Side-chain replacements in a minibinder against an Rrf2 family regulator

The target was an Rrf2 family transcriptional regulator from Planctomycetota, with this sequence: MVVASGQFFSQRFSYGLHALAYVATKPAGELATLPELAEWILTVWPNASDTYLSNVVQRMARGKLLRSHRGIAGGYSLARAADKITVRDVVELLEGIETNRCGLSLDDECPVMGRCSIQRKLSKLEEGFLQALAGLTIAELANDIRATLPKKKRA

The starting design was a helical minibinder of 66 residues: SPPAERRSSFYLFLRAFSLAFLLVQDPDDEDIRRFLRRAAAAFGRKNGLDSERVYRDLLEFAAENQ

Predicted starting complex, target first:
């Protein structure tokens, strides 16, 4: 099933969320290098692109979800505590949030123009979904990954 | 508001996902069905997915989880 396969978000979001959650698994003070992230991402997707990963990671650094550290011992760390970064934050940075904003034009911005009852039900469902994503922290995802993270026995 | 080509994959998914739940609750509503097909098609185009498969998968998921 396409939806069950995790295809309901962009490839950019999938790379970003996984990279961010992996960085969050690192002990305090330790950085994740780009080669380290690429190696881990390949355990998730065998056909993963190093160039694409690099672009997404750089975008997350510019968007203040990651912090870039230059130099020989450089790499990436979280820009803030893992329990202060939510899946909603990642969606907002990498996908954008275009839903029920104040100031939208009347007809072009509503998904069901002229059907107020449908619009109200839709808005309620969408708000609930966004609230659910805001309740999922990167810390929780990192804990899940640590529990299932493959051991590096044959690297 | 941005044009359709600037709508994010997440926005299109959220619209289609929510419409699928509404359609399951009111299967005879042709407006909801039409809106769902449009959203599924836009999401499929943006992500290189077959729109009819997106449409059916969302409805199946919504039916299983209502």
């Amino acid at each position: 099933m396409v939806v069950a396969s995790g295809q309901f978000f962009s490839q950019r979001f999938s790379y970003g969320l996984h990279a961010l959650a992996y960085v969050a698994t690192k002990p305090a003070g330790e950085l994740a290098t780009l080669p380290e992230l690429a190696e881990w991402i390949l355990t998730v997707w065998p056909n993963a692109s190093d160039t694409y990963l690099s672009n997404v990671v750089q975008r997350m650094a510019r968007g203040k979800l990651l912090r870039s550290h230059r130099g020989i011992a450089g790499g990436y760390s979280l820009a803030r505590a893992a329990d202060k970064i939510t899946v909603r934050d990642v969606v907002e940075l990498l996908e954008g949030i275009e839903t029920n904003r104040c100031g939208l034009s009347l007809d072009d911005e509503c998904p069901v123009m002229g059907r107020c009852s449908i619009q109200r039900k839709l808005s309620k469902l969408e708000e609930g979904f966004l609230q659910a994503l805001a309740g999922l922290t990167i810390a929780e995802l990192a804990n899940d990954i640590r529990a299932t993270l493959p051991k590096k026995k044959r690297a | 508001s941005p044009p359709a080509e600037r709508r994010s994959s997440f926005y299109l998914f959220l619209r289609a996902f929510s419409l699928a739940f509404l359609l399951v609750q009111d299967p005879d509503d042709e407006d909801i069905r039409r809106f769902l097909r449009r959203a599924a098609a836009a999401f499929g185009r943006k992500n290189g997915l077959d729109s009819e498969r997106v449409y059916r998968d969302l409805l199946e998921f919504a039916a299983e989880n209502q």

The site combined a hydrophobic helical face of the target (L122, L125, F129, L130 and L133) with the aromatic pair F8 and F9 and the acidic residues E95, E98 and E126. The binder lay against it mainly through helix 2. Nothing was measured in the laboratory, and every structure and outcome described here was computed. Each mutant was made from, and compared with, the best design so far, called the reference. Replacements always refer to the binder.

The first mutant carried L22V in helix 2, where the leucine rested against target residues K121, L122 and L125. The predicted effect was strongly negative. No reliable placement on the target emerged, so new contacts could not be assigned. Valine is shorter than leucine and less suited to a helix, and either property may have mattered.

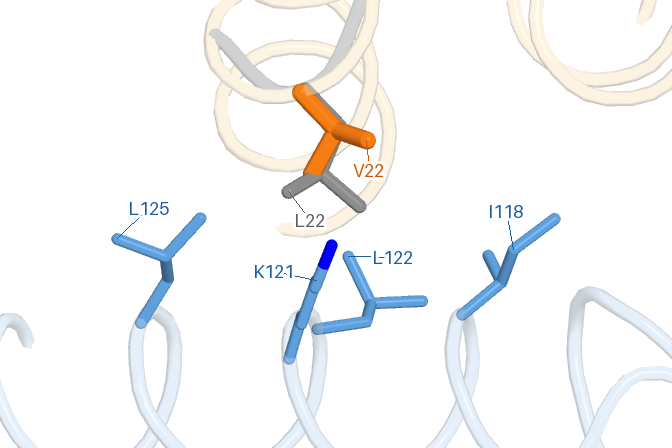
L22V overlaid on the reference pose, with the old side chain in gray, the new one in orange and target residues I118, K121, L122 and L125 in blue. These views use one predicted model apiece and draw its polar contacts as dashes; the description keeps to bonds found in a majority of the models.

S1M/L14E changed a terminal serine with no lasting target contact and a helix 2 leucine that touched the target's E126, F129 and L130. The pair was predicted to be very damaging, and the binder's position became uncertain. A carboxylate among hydrophobic groups and beside E126 was the likelier cause, although neither replacement was tested alone.

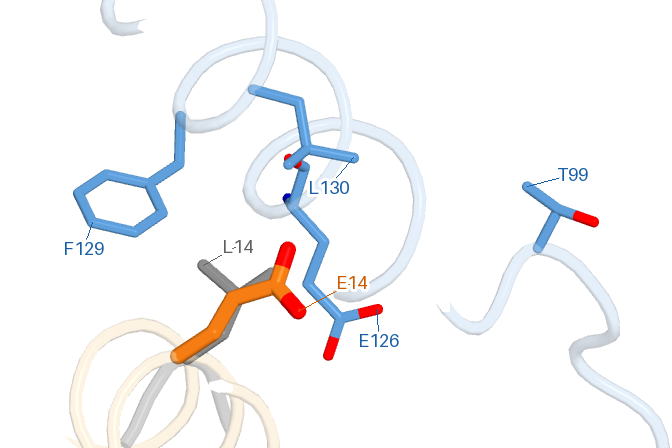
L14E beside target residues E126, F129 and L130.

In R15K/V54L/D57V, the original arginine of helix 2 formed a salt bridge with target E126. In helix 4, V54 grazed target V2, while D57 touched M1 and V2 and hydrogen-bonded to the V2 backbone. The calculation strongly disfavored this mutant and gave no dependable complex. Lysine's shorter reach or the loss of the aspartate's hydrogen bond could have contributed.

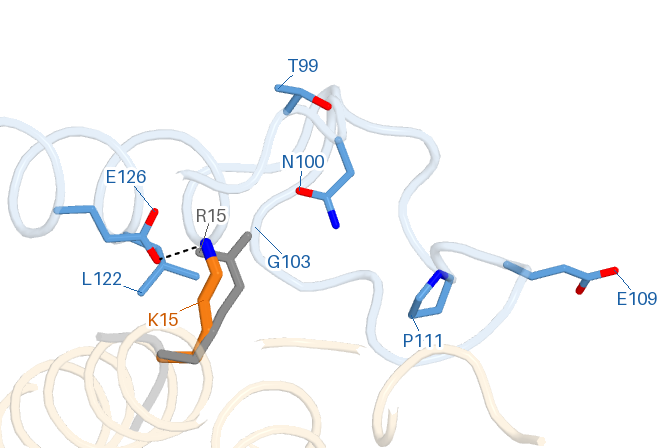
R15K with target residues including G103, L122 and E126.

L14E/R15F/L22Y altered three helix 2 residues that together contacted the target helix from K121 to L130. It was computed to be highly unfavorable, with no settled binding mode. The combination put a charge in a hydrophobic position, removed the salt bridge to target E126 and introduced bulky rings, so the blame could not be apportioned.

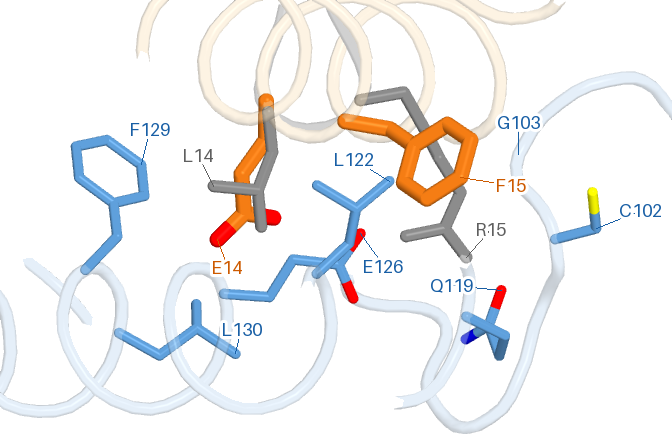
R15F and L14E near target residues L122, E126, F129 and L130.

R7Q/L22Q/L49I changed L22 along with two loop residues, R7 against target E98 and L49 against target V2. The predicted effect was again strongly negative, and the interface could not be modelled with confidence. A polar amide may suit the target's L122 and L125 poorly, though the loop replacements could also have been costly.

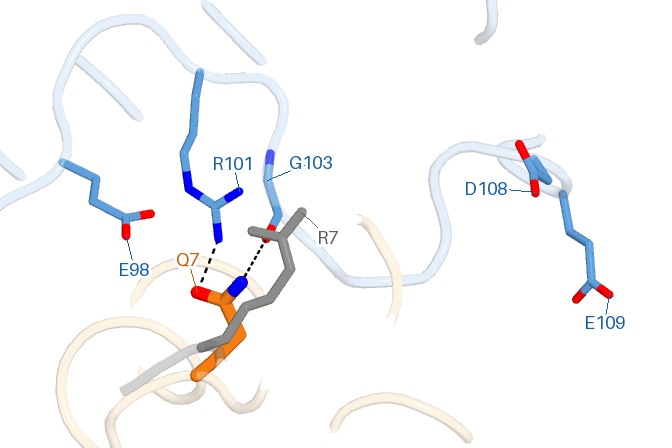
R7Q near target residues E98, R101 and G103.

S18M lengthened a small helix 2 side chain that lay against target L125. It was predicted to be harmful, though less so than the preceding mutants, and left the binder's placement in doubt. There may be too little room between the helices for methionine.

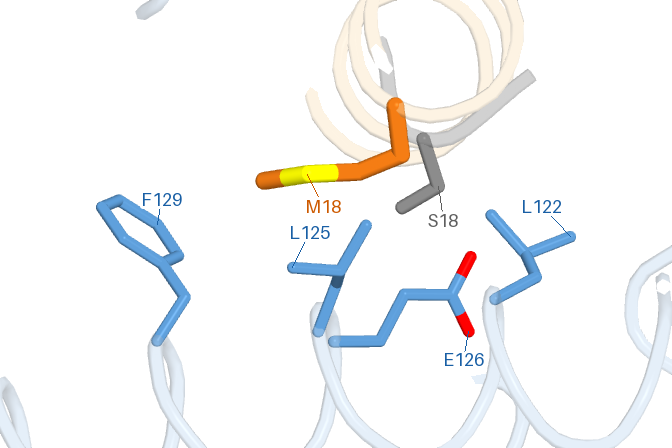
S18M facing target residues L122, L125, E126 and F129.

F10E replaced a ring near the start of helix 2 that nestled among the target's F9, V91, E95, F129, L130 and L133. The residue's backbone also hydrogen-bonded to E95. This mutant was heavily disfavored by the calculation and yielded no trustworthy structure of the complex. Burying a negative charge in a largely hydrophobic pocket, next to E95, was probably expensive.

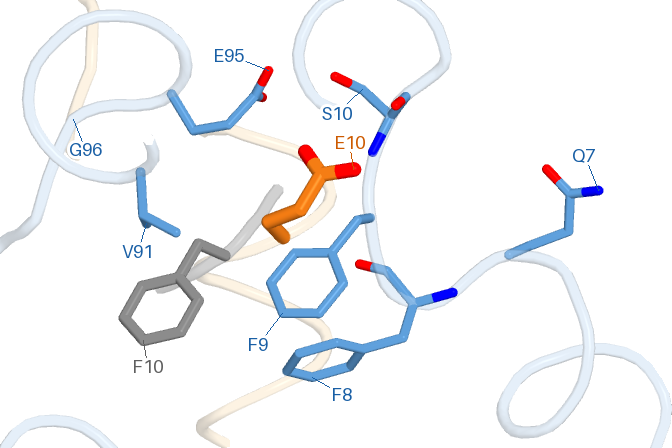
F10E among target residues F8, F9, V91 and E95.

F10Y added a hydroxyl to the same ring in the same pocket. The change was computed to be unfavorable, though less severely than glutamate, and the new contacts were uncertain. Keeping the ring may have limited the damage, while the hydroxyl perhaps lacked space or a hydrogen-bonding partner.

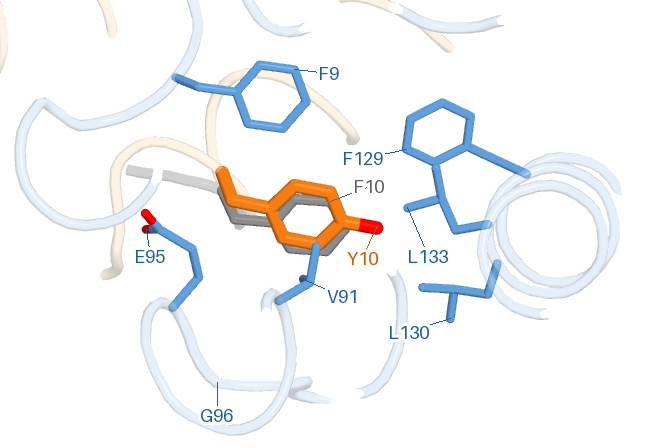
F10Y with target residues F9, V91, F129, L130 and L133.

F10L exchanged that ring for a smaller aliphatic side chain. It was predicted to be very harmful, and no convincing pose was found. Hydrophobicity alone thus seemed insufficient, and the pocket probably called for the size and flat shape of phenylalanine.

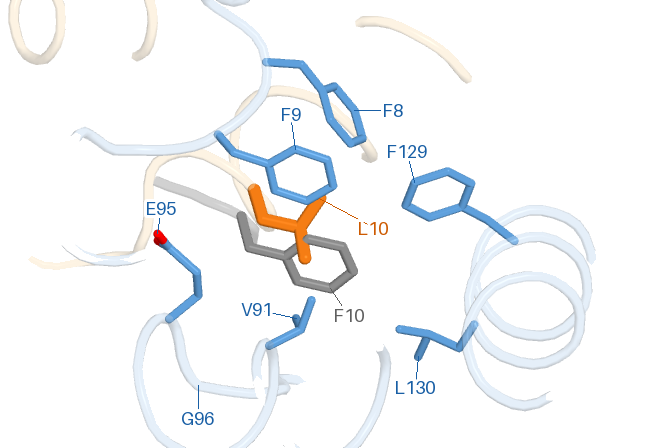
F10L with target residues F9, V91, F129 and L130.

F21Q replaced a helix 2 phenylalanine that only brushed target L125. The predicted effect was positive, and this mutant became the reference. Q21 settled against L125, and binder F35 gained a contact with target L104. At what was probably an exposed edge, glutamine could offer its methylene groups to the leucine while leaving its amide in water.

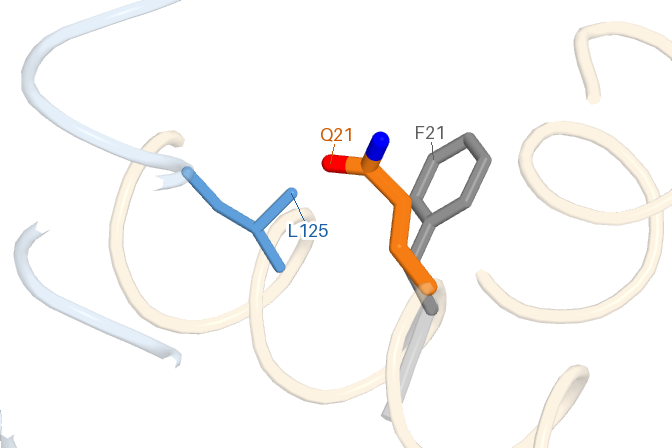
F21Q beside target residue L125.

On the F21Q background, F10D put aspartate in place of the ring enclosed by target F9, V91, F129 and their neighbors. The result was computed to be highly unfavorable, without a credible bound arrangement. Short and charged, aspartate presumably could neither fill the pocket nor tolerate burial.

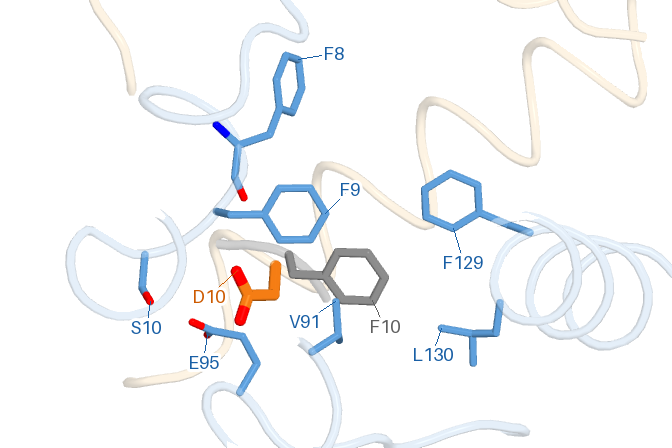
F10D among target residues F9, V91, E95 and F129.

D31E/F35L lay in helix 3, where D31 formed a salt bridge with target R115 and F35 touched target L104, V112 and I118. The pair was predicted to be tolerated, with no clear gain, and the reference was kept. The salt bridge disappeared, E31 grazed I118, and L35 retained only I118, while binder P3 met target D108. The lost contacts apparently mattered little or were compensated.

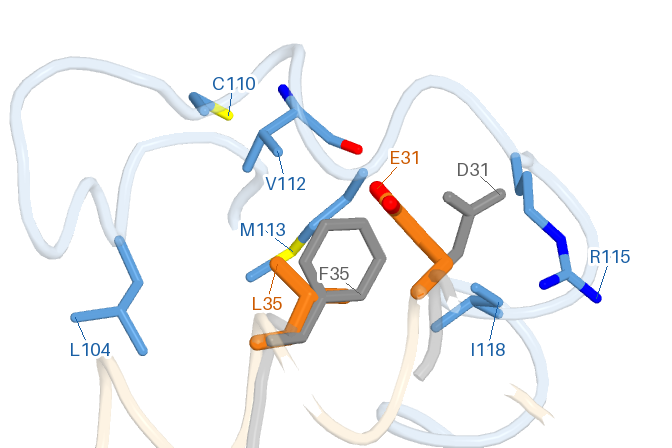
F35L and D31E near target residues L104, V112, R115 and I118.

L36A shortened a helix 3 residue that had no persistent contact with the target. It was predicted to be harmless but brought no advantage, and was not carried forward. A36 likewise stayed clear of the target, which probably explains the neutral result, and binder F35 merely traded target L104 for P111.

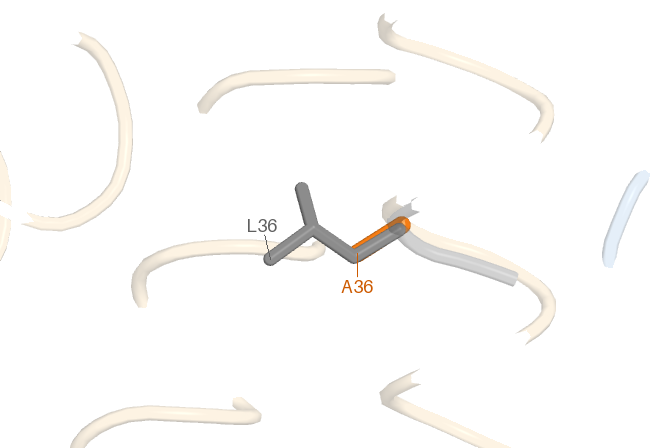
L36A, with no target residue close enough to be shown.

F10R/R15H/D57V changed the pocket phenylalanine together with R15, which in this reference touched target G103 and hydrogen-bonded to its backbone, and D57, which skimmed target M1, V2 and V3. The calculation strongly disfavored the combination and could not place it reliably. Losing F10 might have sufficed, given the single replacements there, but the three effects were not separated.

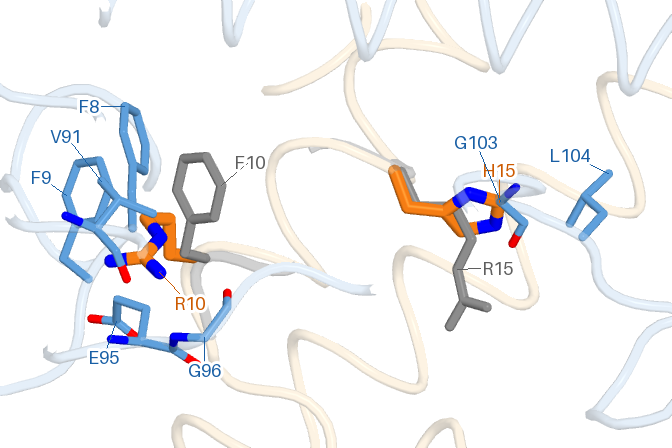
F10R and R15H overlaid on the reference pose, near target residues F9, V91, E95 and G103.

P3I/Y11N/E30D involved three helices. P3 in helix 1 lightly touched target D108, Y11 in helix 2 lay against target E98 and R101, and E30 in helix 3 had no regular partner on the target. The mutant was predicted to be advantageous, and all three replacements entered the reference. I3 contacted target L106 and D107, while N11 stayed against E98 and hydrogen-bonded to the backbone of G96 and E98. Binder S8 gained a hydrogen bond to target E95, and D30 remained outside the interface. A short amide is well suited to exposed loop backbone, but the isoleucine's packing could equally have contributed.

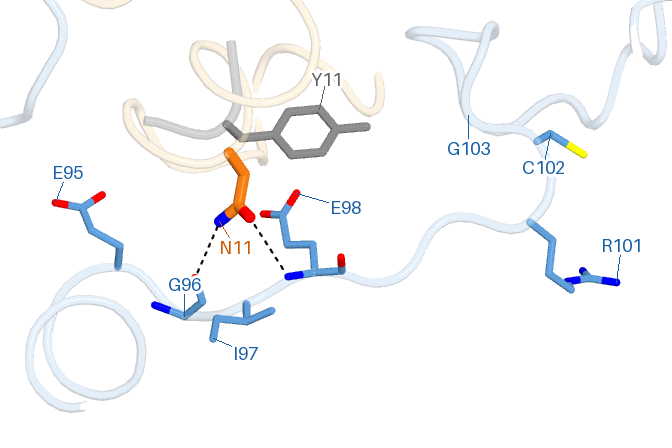
Y11N beside target residues G96, I97, E98 and R101.

R7Y/S9Q replaced the loop arginine, now salt-bridged to target E98, and a helix 2 serine that touched target S10. This pair was favored by the calculation and was carried forward as the new reference. Y7 lay across target E98, G103 and L104 and hydrogen-bonded to the G103 backbone. Q9 contacted target F8, F9 and S10, bonding to the backbone of both phenylalanines. Elsewhere, binder N11 gained a hydrogen bond to target R101, and binder F13 and R15 reached target F9 and L104, respectively, while binder A4 and F35 lost target L106 and L104. The added backbone bonds and packing plausibly outweighed the salt bridge, although neither replacement could be credited alone.

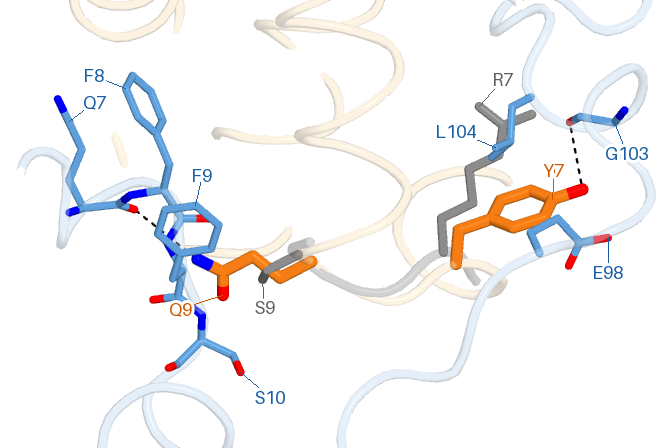
S9Q and R7Y with target residues F8, F9, S10, E98, G103 and L104.

F35L/F43L removed two rings from helix 3, which touched target M113 and F8, respectively. The predicted effect was negative. The binder shifted, with L35 meeting target L104 and P111 and L43 losing steady contact. Binder F13, I32 and L49 found new partners, but Q9 lost its packing against target F8 and both backbone hydrogen bonds. Because F35L had been tolerated earlier, albeit in another background, F43L was the likelier cause.

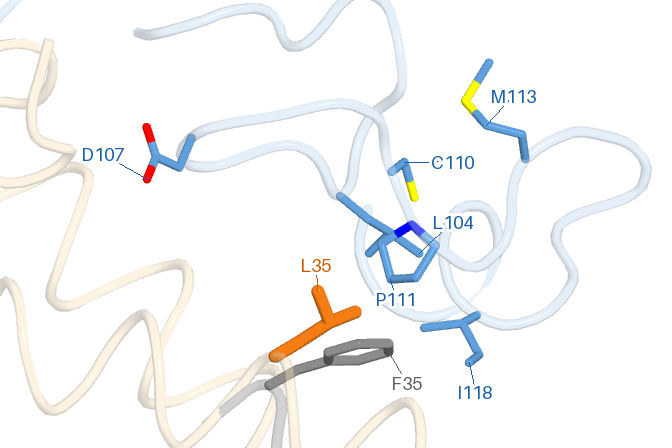
F35L near target residues L104, P111, M113 and I118.

F43M changed only the ring that lay against target F8. It was predicted to be very damaging. M43 still touched F8, and binder R15 gained target G103, but Q9 lost its packing and hydrogen bond with F8, and Y7 parted from target L104. The F43 ring may have steadied F8 in a position that Q9 could use. The contacts did not explain why this mutant fared worse than F35L/F43L.

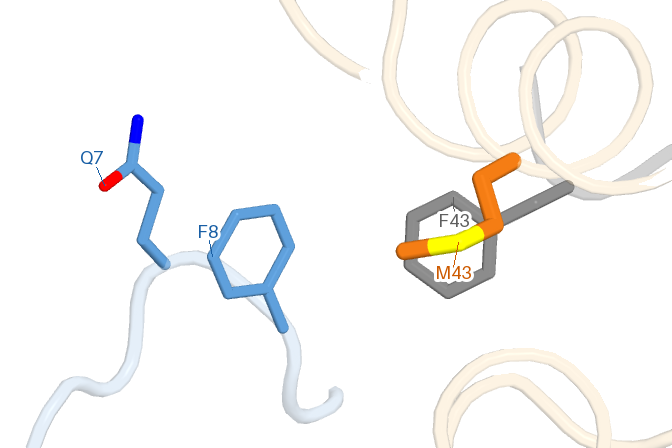
F43M beside target residues Q7 and F8.

The best design overall was P3I/R7Y/S9Q/Y11N/F21Q/E30D, which had a confidently modelled interface and was computed to be far more favorable than the start: SPIAERYSQFNLFLRAFSLAQLLVQDPDDDDIRRFLRRAAAAFGRKNGLDSERVYRDLLEFAAENQ

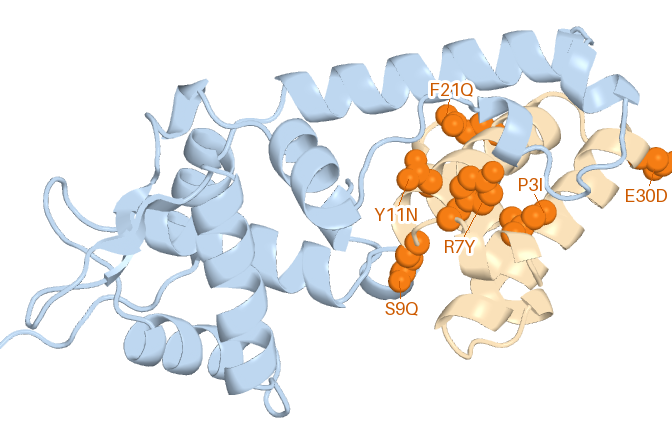
The final complex, with the target in pale blue, the binder in pale orange and the side chains that differ from the start as orange spheres.

For this target, the predictions favor a hydrophobic core on binder helix 2. Phenylalanine at position 10, in the pocket lined by target F9, V91, F129, L130 and L133, was preferred to every alternative tried. Along the target helix they favor leucine at 22, a small residue at 18 and glutamine over phenylalanine at 21. Keeping binder L14 and R15 also appears favorable, although both were changed only in combination. Phenylalanine at 43 is preferred against target F8.

Around that core, the predictions favor side chains that hydrogen-bond to the target's backbone, as Y7, S8, Q9 and N11 did, with I3 against target L106. Support for these comes from modelled contacts and grouped replacements. Binder positions 31, 35 and 36 appeared more forgiving. The calculations argue against charge in the hydrophobic core, extra bulk at 18, a shorter side chain at 22, and aliphatic substitutes for the rings at 10 and 43.